# Designing a nanobody against an AsnC/Lrp ligand-binding domain

How do you grip a surface that is greasy in one spot and charged all around it? The target here is a transcription regulator AsnC/Lrp ligand binding domain-containing protein from Rhizobium meliloti. The site pairs a short loop, I26, P27 and F28, with the acids D46, D48, D51 and D55, and R58 adds a positive charge nearby. A binder must cover the greasy part without leaving the polar groups unsatisfied.

The binder is a nanobody, which reaches its target through three loops, CDR1 to CDR3. Residues are numbered sequentially along each chain. All structures here are models, and whether each swap helps, hurts or does nothing was also computed, not measured.

Target sequence: MQAAHLVARFESGKTCDQIAPRVKAIPFVTRIDSLAGEIDLLVSVDADSIDSVEDVRRQVASVPGIATVTTALVLRRHL

Starting nanobody: DVQLVESGGGLVQPGGSLRLSCAASESIISGYMMAWYRQGPGEQRELVAVISSSGQTKYADSVKGRFTISRDNAKNMVYLLMSNLRPEDTAVYYCNRYGASPWGQGTQVTVSS

Predicted starting complex, target first:
Amino acid sequence: MQAAHLVARFESGKTCDQIAPRVKAIPFVTRIDSLAGEIDLLVSVDADSIDSVEDVRRQVASVPGIATVTTALVLRRHL
Amino acid sequence: DVQLVESGGGLVQPGGSLRLSCAASESIISGYMMAWYRQGPGEQRELVAVISSSGQTKYADSVKGRFTISRDNAKNMVYLLMSNLRPEDTAVYYCNRYGASPWGQGTQVTVSS
């Protein structure tokens, strides 16, 4: 299992309410958090591999209104 | 861009099995999340099963435990093994990259005694 987060920023003028429903529909997405600050959306992914994480990243990146998507792989959980 | 041809449908009795095939004319399946959808008479097209580029799967609740999606990247094939078929599984079945268009012609599955 490969735990991962996708870190997304929106295009100017876009809101989480406009974008989150489309991200929610993407397979293997397990959690979506709206964040204050420079990152707009944190997307948690239930994946078996890095390739599956990249599949999901491509789907998120294709959602209208998303400007950037960066993959953050979990190296270790400390809790 | 992607040309996908569905096959393997037919008439089958309740409780029967079929294996659907999805063939690409190019080696374009291997890097993509692939899906089977179905559309019954008078119904909207619905997602049935998804498989990631590495083989991770997810199923609609209505088919869990009865259907198995699989892929063979070397042969540019995606499959849907359908077991314990029921009349409500009657539909045209479509294969595509997840979220993509256009749609192929599909393959008809009819479950009837």
């Amino acid at each position: 299992m490969q735990a991962a987060h996708l870190v997304a920023r929106f295009e100017s003028g876009k809101t989480c309410d406009q974008i989150a429903p489309r991200v929610k529909a993407i397979p293997f997405v397990t959690r979506i958090d709206s964040l204050a600050g420079e990152i707009d959306l944190l997307v948690s992914v239930d994946a078996d591999s890095i390739d599956s994480v990249e599949d999901v990243r491509r789907q998120v990146a294709s959602v209208p209104g998303i400007a950037t998507v960066t993959t953050a792989l979990v190296l270790r959980r400390h809790l | 861009d992607v040309q996908l041809v569905e096959s393997g449908g037919g008439l089958v009795q309740p409780g029967g099995s079929l294996r659907l095939s999805c063939a690409a004319s190019e080696s374009i399946i291997s890097g993509y999340m692939m899906a089977w959808y179905r559309q019954g008479p008078g119904e909207q097209r619905e997602l049935v099963a998804v498989i990631s580029s590495s083989g991770q799967t997810k199923y609609a609740d209505s088919v869990k435990g009865r259907f198995t999606i699989s892929r063979d990247n070397a042969k540019n094939m995606v499959y849907l093994l359908m077991s314990n078929l029921r009349p409500e599984d009657t539909a045209v079945y479509y294969c595509n990259r997840y979220g993509a268009s256009p749609w192929g012609q599909g393959t008809q599955v009819t479950v009837s005694s």

At the start, binder residues M33, V50 and Y98 pack on target P27, while S54 and Q56 hydrogen-bond around D46, D48, S49 and S52. Each variant below changes the best design so far, called the reference.

## Q56R

Could a positive charge in CDR2 exploit the target's acids? Q56 packs on target F28, A47 and D48, and its side chain hydrogen-bonds to the backbone of D46 and D48. Q56R replaces it with a longer, charged residue.

The swap is computed to be very unfavorable, and the reference stands. The model no longer places the binder reliably, so there are no new contacts to read. Arginine's extra size and charge probably cannot replace what the neutral amide does here.

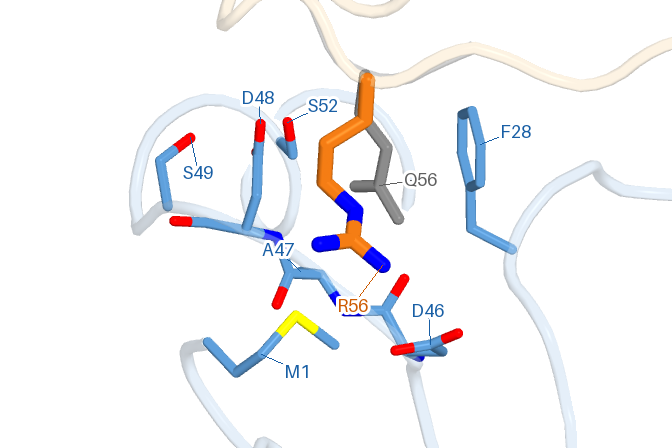
Q56R, with the old side chain in gray, the new one in orange and target residues M1, F28, D46, A47, D48, S49 and S52 in blue. Only one of the repeated predictions is pictured each time, with dashes for its possible hydrogen bonds; the text follows the consensus of the predictions, so the two can differ.

## M33Q and S54I

What if a greasy and a polar position trade character? In CDR1, M33 packs on target P27, F28, D55 and Q59; in CDR2, S54 hydrogen-bonds to D48, S49 and S52. M33Q makes the first polar, and S54I makes the second greasy.

A large predicted loss follows, and the reference is unchanged. The pose becomes unreliable. Each swap plausibly mismatches its surroundings, but the pair cannot be split into separate effects.

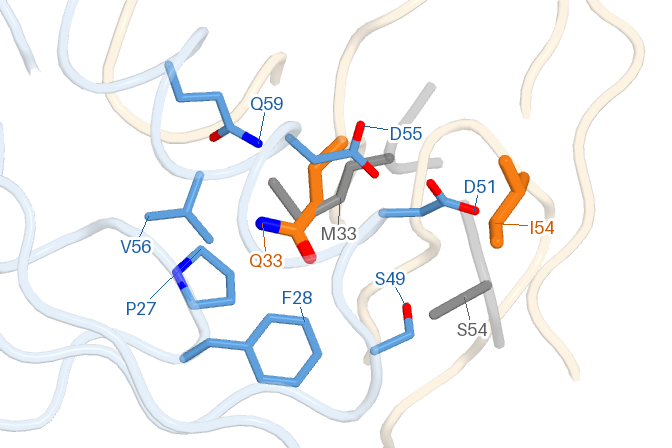
M33Q and S54I, with target residues P27, F28, S49, D51, D55, V56 and Q59.

## Y32N, V50P and Y98F

Can three loops be retuned at once? In CDR1, Y32 only grazes target R58. V50, in CDR2, packs on P27. Y98, in CDR3, packs on P27 and Q59, and its side chain hydrogen-bonds to the backbone of A25. The variant carries Y32N, V50P and Y98F.

Together they are computed to be favorable, and this variant becomes the reference. N32 still grazes R58 and P50 still packs on P27. F98 gives up the bond to A25 but adds packing on I26, keeping its backbone bond to Q59; K58 loses its contact with F28. An aromatic ring without a hydroxyl seems to suit this greasy loop, though the contacts do not show which swap brings the gain.

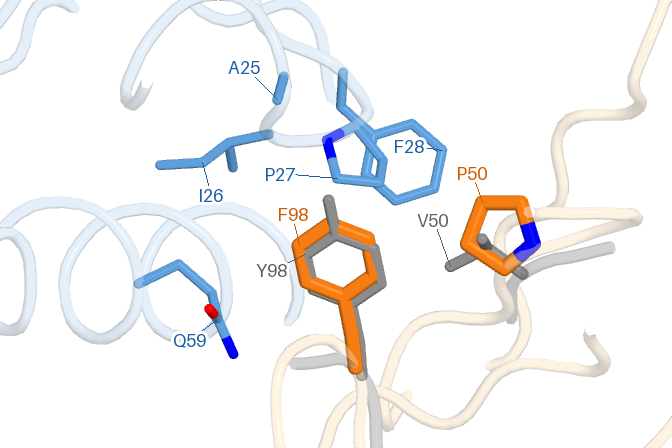
Y98F and V50P, with target residues A25, I26, P27, F28 and Q59.

## S54R, G55R and F98Y

Would two arginines find partners among the acids? S54 hydrogen-bonds to target D48, S49 and S52, and its neighbor G55 skims D48. F98 packs on I26, P27 and Q59. S54R and G55R add the charges, while F98Y restores the hydroxyl.

This is a large predicted loss, so the reference stays. No trustworthy placement survives. Two long side chains where small ones sat may simply be too bulky, but F98Y came along too, and no swap can be singled out.

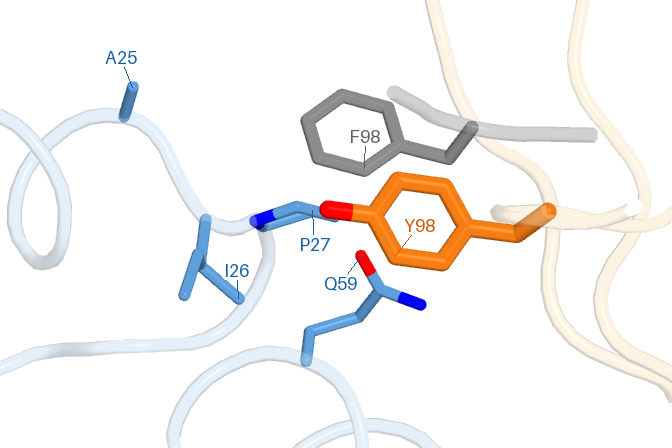
F98Y, with target residues A25, I26, P27 and Q59.

## S52L

Is a hydrogen bond in CDR2 worth trading for greasy contact? The binder's S52 bonds to and packs against the target's own S52. S52L removes the hydroxyl and adds bulk.

The computed effect is close to neutral, and the reference is kept. L52 now packs on target F28, S52 and D55, while P50 and K58 also reach F28. S54 swaps its bond to S49 for a backbone bond to S52. The likely reading is an even trade of polar for greasy contact.

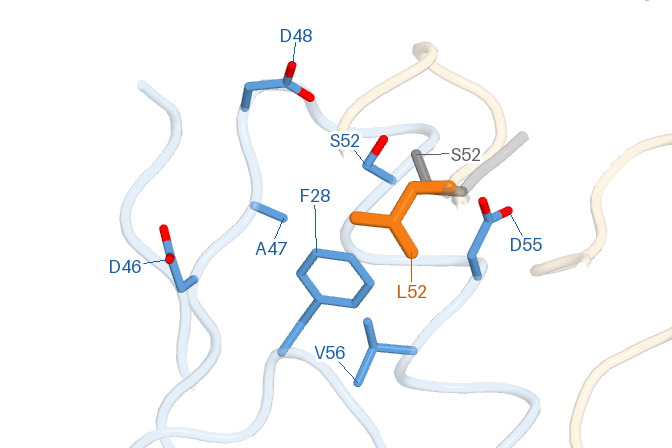
S52L, with target residues F28, D46, A47, D48, S52, D55 and V56.

## S52L and T57A

Does the same leucine behave differently with a smaller neighbor? The reference still has S52, bonded to the target's S52, and T57, which only brushes F28. This variant combines S52L with T57A.

The pair is a predicted gain and is carried forward. L52 packs on target F28, A47 and S52, P50 reaches F28, and Q56 adds a hydrogen bond to the side chain of D46. A57 touches F28 as lightly as threonine did. Since S52L alone was neutral, T57A appears to matter alongside it, perhaps because the smaller side chain leaves more room.

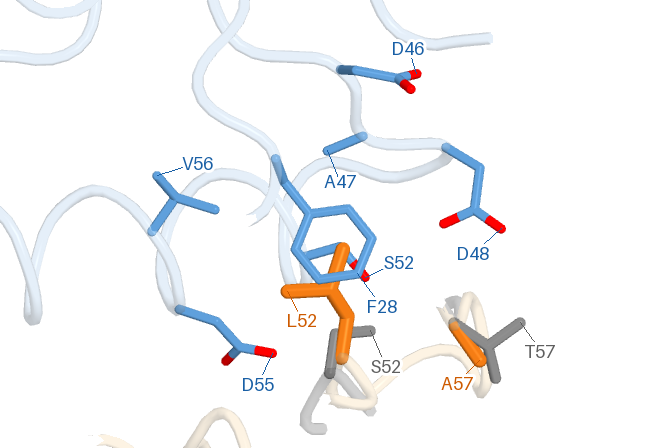
S52L and T57A, with target residues F28, D46, A47, D48, S52, D55 and V56.

## M33I, P50V and Q56R

Might arginine at 56 fare better in new company? M33 and P50 both pack on target P27 and F28. Q56 packs on F28, A47 and D48 and hydrogen-bonds to D46 and D48. The swaps are M33I, P50V and Q56R.

The combination is computed to be strongly unfavorable, leaving the reference in place. This time the pose holds, and R56 forms a salt bridge with D46 while packing on M1, F28 and D48. V50 keeps its contacts, whereas I33 loses F28 and touches P27, D55, V56 and Q59. One salt bridge evidently does not rescue the trio, perhaps because glutamine's hydrogen bonds are gone.

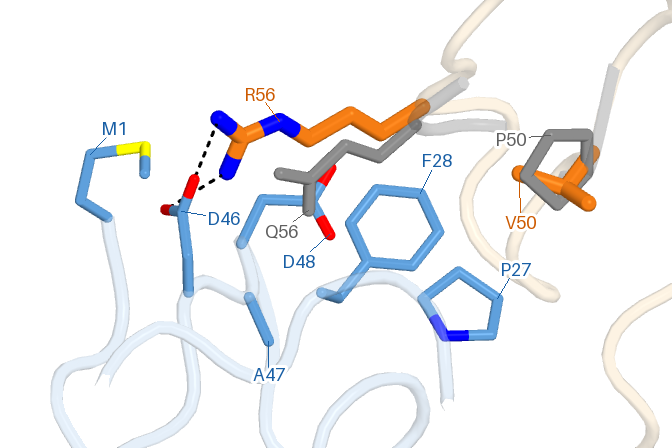
Q56R and P50V, with target residues M1, P27, F28, D46, A47 and D48.

## N32Y and P50V

What happens if two earlier swaps are undone? N32 lightly touches target D55 and R58, and P50 packs on P27 and F28. N32Y and P50V bring back the starting residues.

The reversal is a plain predicted loss, and the reference remains. Y32 packs on R58 and V50 matches proline's contacts, yet L52 loses A47 and Q56 loses its hydrogen bonds to D46. That weaker polar network may explain the result, but the two swaps are not separated.

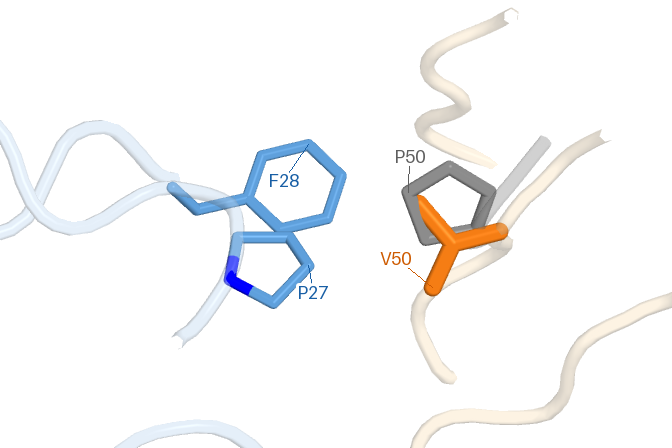
P50V, with target residues P27 and F28.

## G31A and S54M

Can CDR2 give up a small polar residue for a long greasy one? S54 hydrogen-bonds to target D48 and S52, and G31, in CDR1, makes a backbone bond to R58. The variant has G31A and S54M.

It is computed to be unfavorable, and the reference holds. A31 keeps the backbone bond. M54 packs on S49 and D51 but loses the bonds to D48 and S52, and Q56 loses those to D46. Methionine cannot replace serine's hydrogen bonding, a likely reason, though G31A was present too.

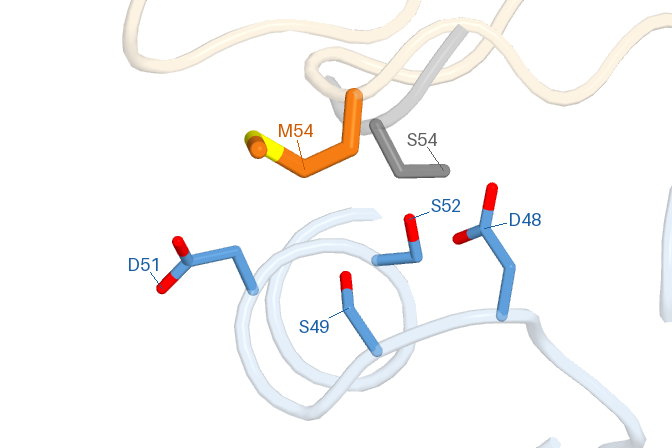
S54M, with target residues D48, S49, D51 and S52.

## L52F and A57D

Would a ring serve better than leucine, with an acid beside it? L52 packs on target F28, A47 and S52; A57 barely meets F28. The swaps are L52F and A57D.

Here the predicted loss is large, and the reference is retained. The binder's placement is no longer dependable. A new negative charge facing an acid-rich site is a plausible problem, as is the ring's bulk, but they were not tested apart.

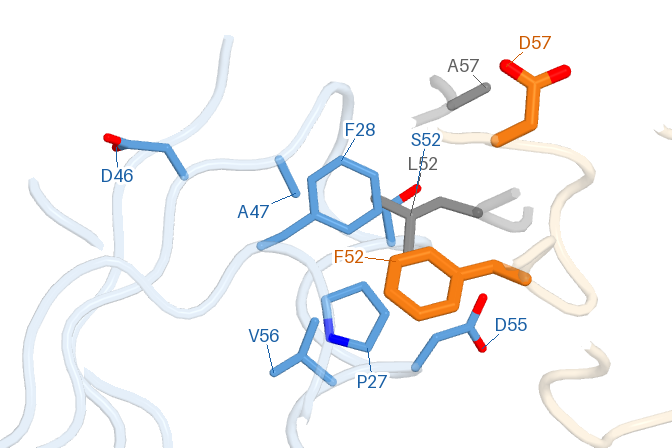
L52F and A57D, with target residues P27, F28, D46, A47, S52, D55 and V56.

## S101E

Does a charge matter where the binder meets nothing? S101, in CDR3, has no lasting contact with the target, and S101E makes it acidic.

Computed binding is essentially unchanged, so the reference stays. E101 also finds no partner, which fits the neutral result. Q56 loses its bond to the D46 side chain, apparently at little cost.

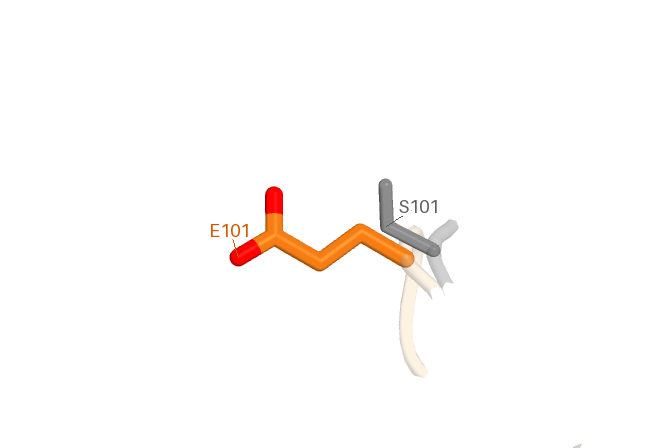
S101E, with no target residue close enough to be drawn.

## I29S

Can a greasy CDR1 residue turn polar at the edge? I29 makes no lasting contact with the target. I29S shrinks it and adds a hydroxyl.

The outcome is about level, and the reference is not replaced. S29 just reaches target D55, and G31 and N32 gain backbone hydrogen bonds to it, while Q56 again loses the D46 side chain. These small changes may offset one another.

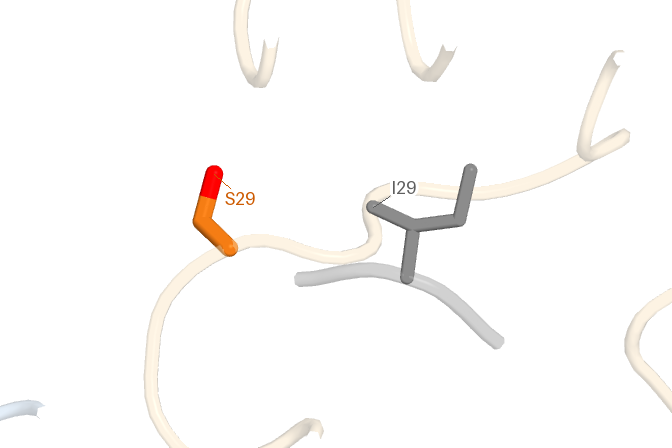
I29S, with the old binder laid onto the new pose and no target residue close enough to be drawn.

## S30R and P50K

Do positive charges help in CDR1 and at the greasy loop? S30 grazes target R58, while P50 packs on P27 and F28. S30R and P50K charge both positions.

They are computed to be very unfavorable together, and the reference survives. No reliable pose remains. Arginine near R58 invites repulsion, and lysine poorly matches a greasy patch; either could contribute.

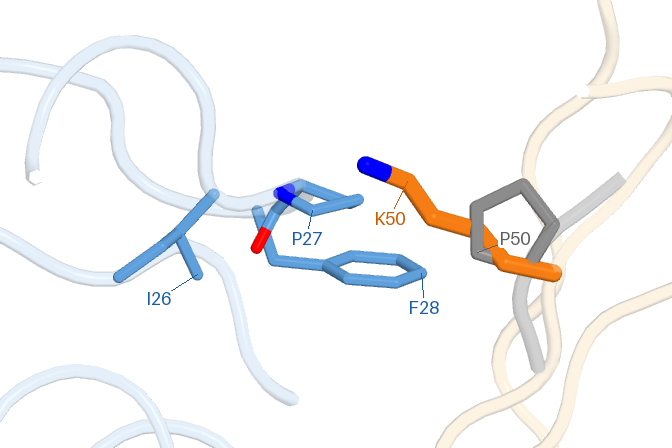
P50K, with target residues I26, P27 and F28.

## G31Y

What does a large aromatic residue do in place of glycine? G31 touches the target through a backbone hydrogen bond to R58. G31Y adds a whole side chain.

This single swap is a predicted gain and sets a new reference. Y31 itself has no lasting target contact. Around it, N32 now packs on D55, M33 on Q59 and L52 on V56, while L52 loses A47 and S53 and S54 lose hydrogen bonds to D55 and D48. The benefit may be indirect, but the contacts do not settle it.

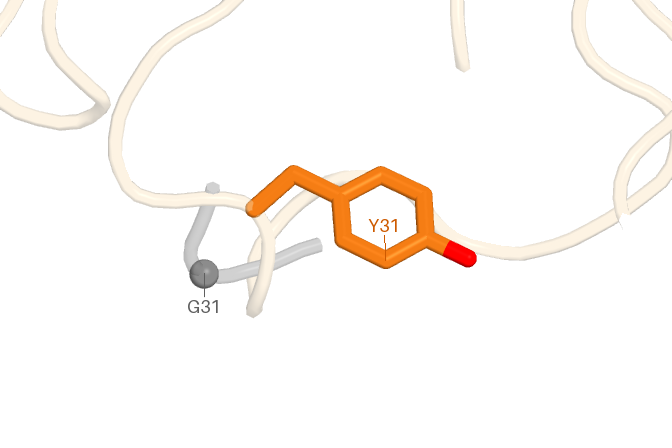
G31Y, with the old binder laid onto the new pose and no target residue close enough to be drawn.

## N32Y and P50V, beside Y31

Does the new tyrosine change the verdict on this pair? N32 now packs on target D55 and R58, and P50 on P27 and F28. N32Y and P50V are applied again.

The predicted loss is large this time, and the reference stands. Y32 has no lasting contact, V50 keeps only P27, and M33 loses F28. Y31 gains a backbone bond to R58, which does not compensate. Small, polar asparagine seems better suited to its charged neighbors, though proline's share remains unknown.

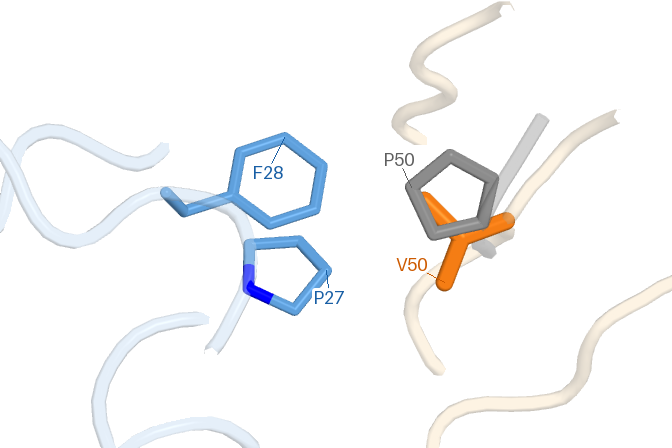
P50V, with target residues P27 and F28.

## S53I, K58H and F98L

How much do three different kinds of contact tolerate change? S53 makes a backbone hydrogen bond to target D55. K58 packs on F28 and D46 and forms a salt bridge with D46. F98 packs on A25, I26, P27 and Q59. The swaps are S53I, K58H and F98L.

Together they bring a large predicted loss, and the reference is kept. The pose cannot be trusted. Weaker charge pairing at 58 and a missing ring at 98 are both reasonable suspects, with neither isolated.

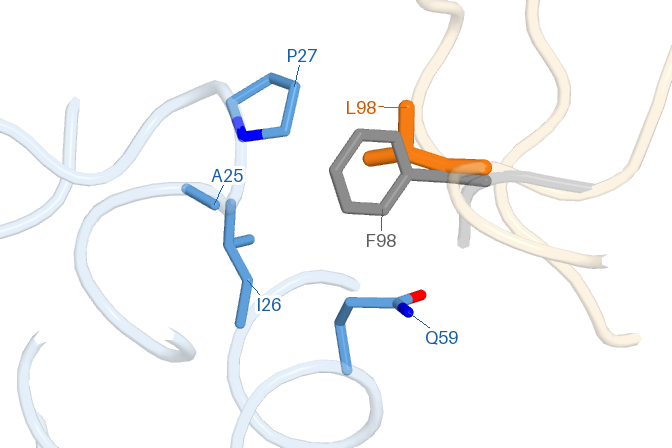
F98L, with target residues A25, I26, P27 and Q59.

## F98Y

Is the hydroxyl at 98 worth having on its own? F98 packs on target A25, I26, P27 and Q59, and F98Y changes nothing else.

The computed result is a near tie, so phenylalanine stays in the reference. Y98 hydrogen-bonds to the backbone of A25 and still packs on I26, P27 and Q59. The added bond probably offsets a small cost of placing a polar group there.

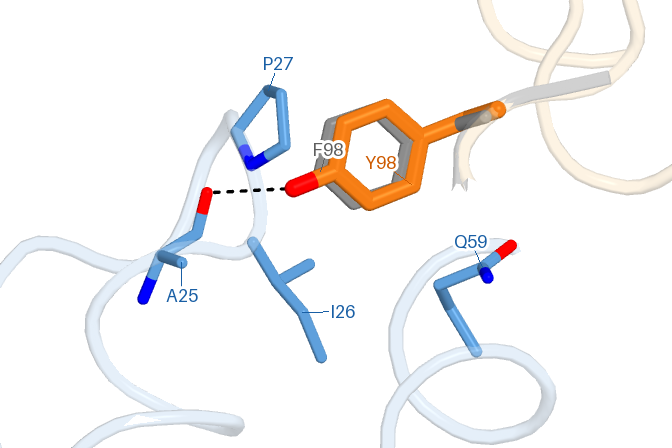
F98Y, with target residues A25, I26, P27 and Q59.

## The best design

The best design is the G31Y variant, which also carries Y32N, V50P, S52L, T57A and Y98F. Its predicted improvement over the starting nanobody is large.

Best nanobody: DVQLVESGGGLVQPGGSLRLSCAASESIISYNMMAWYRQGPGEQRELVAPILSSGQAKYADSVKGRFTISRDNAKNMVYLLMSNLRPEDTAVYYCNRFGASPWGQGTQVTVSS

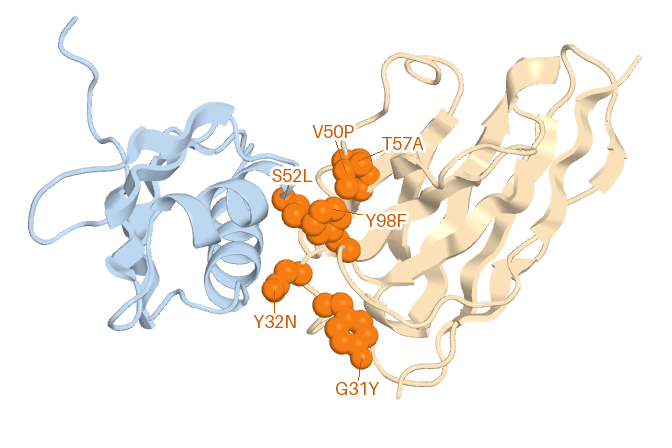
The whole final complex, with the target in pale blue, the binder in pale orange and the side chains that differ from the start as orange spheres.

## What this target wants from a binder

The predictions favor a greasy center with a polar rim. Around target P27 and F28, they support M33, P50, L52 and F98. Position 98 wants an aromatic ring, with or without a hydroxyl; leucine failed there only in company. L52 gains when paired with A57. Swaps at M33 always lost, but never alone.

On the rim, Q56 is the clearest case for a neutral, hydrogen-bonding side chain: arginine lost heavily by itself and again in a group, even with a salt bridge. S54 looks best small and polar, since arginine, isoleucine and methionine all came with losses, though always beside other swaps. K58 pairs with D46 and is worth keeping positive. N32 and P50 are favored as a pair, and Y31 helps without a clear contact to explain it.

The predictions advise against assuming that any positive charge will suit an acidic site, and against charges at 50 or 57, with the caution that those were tested only in combination.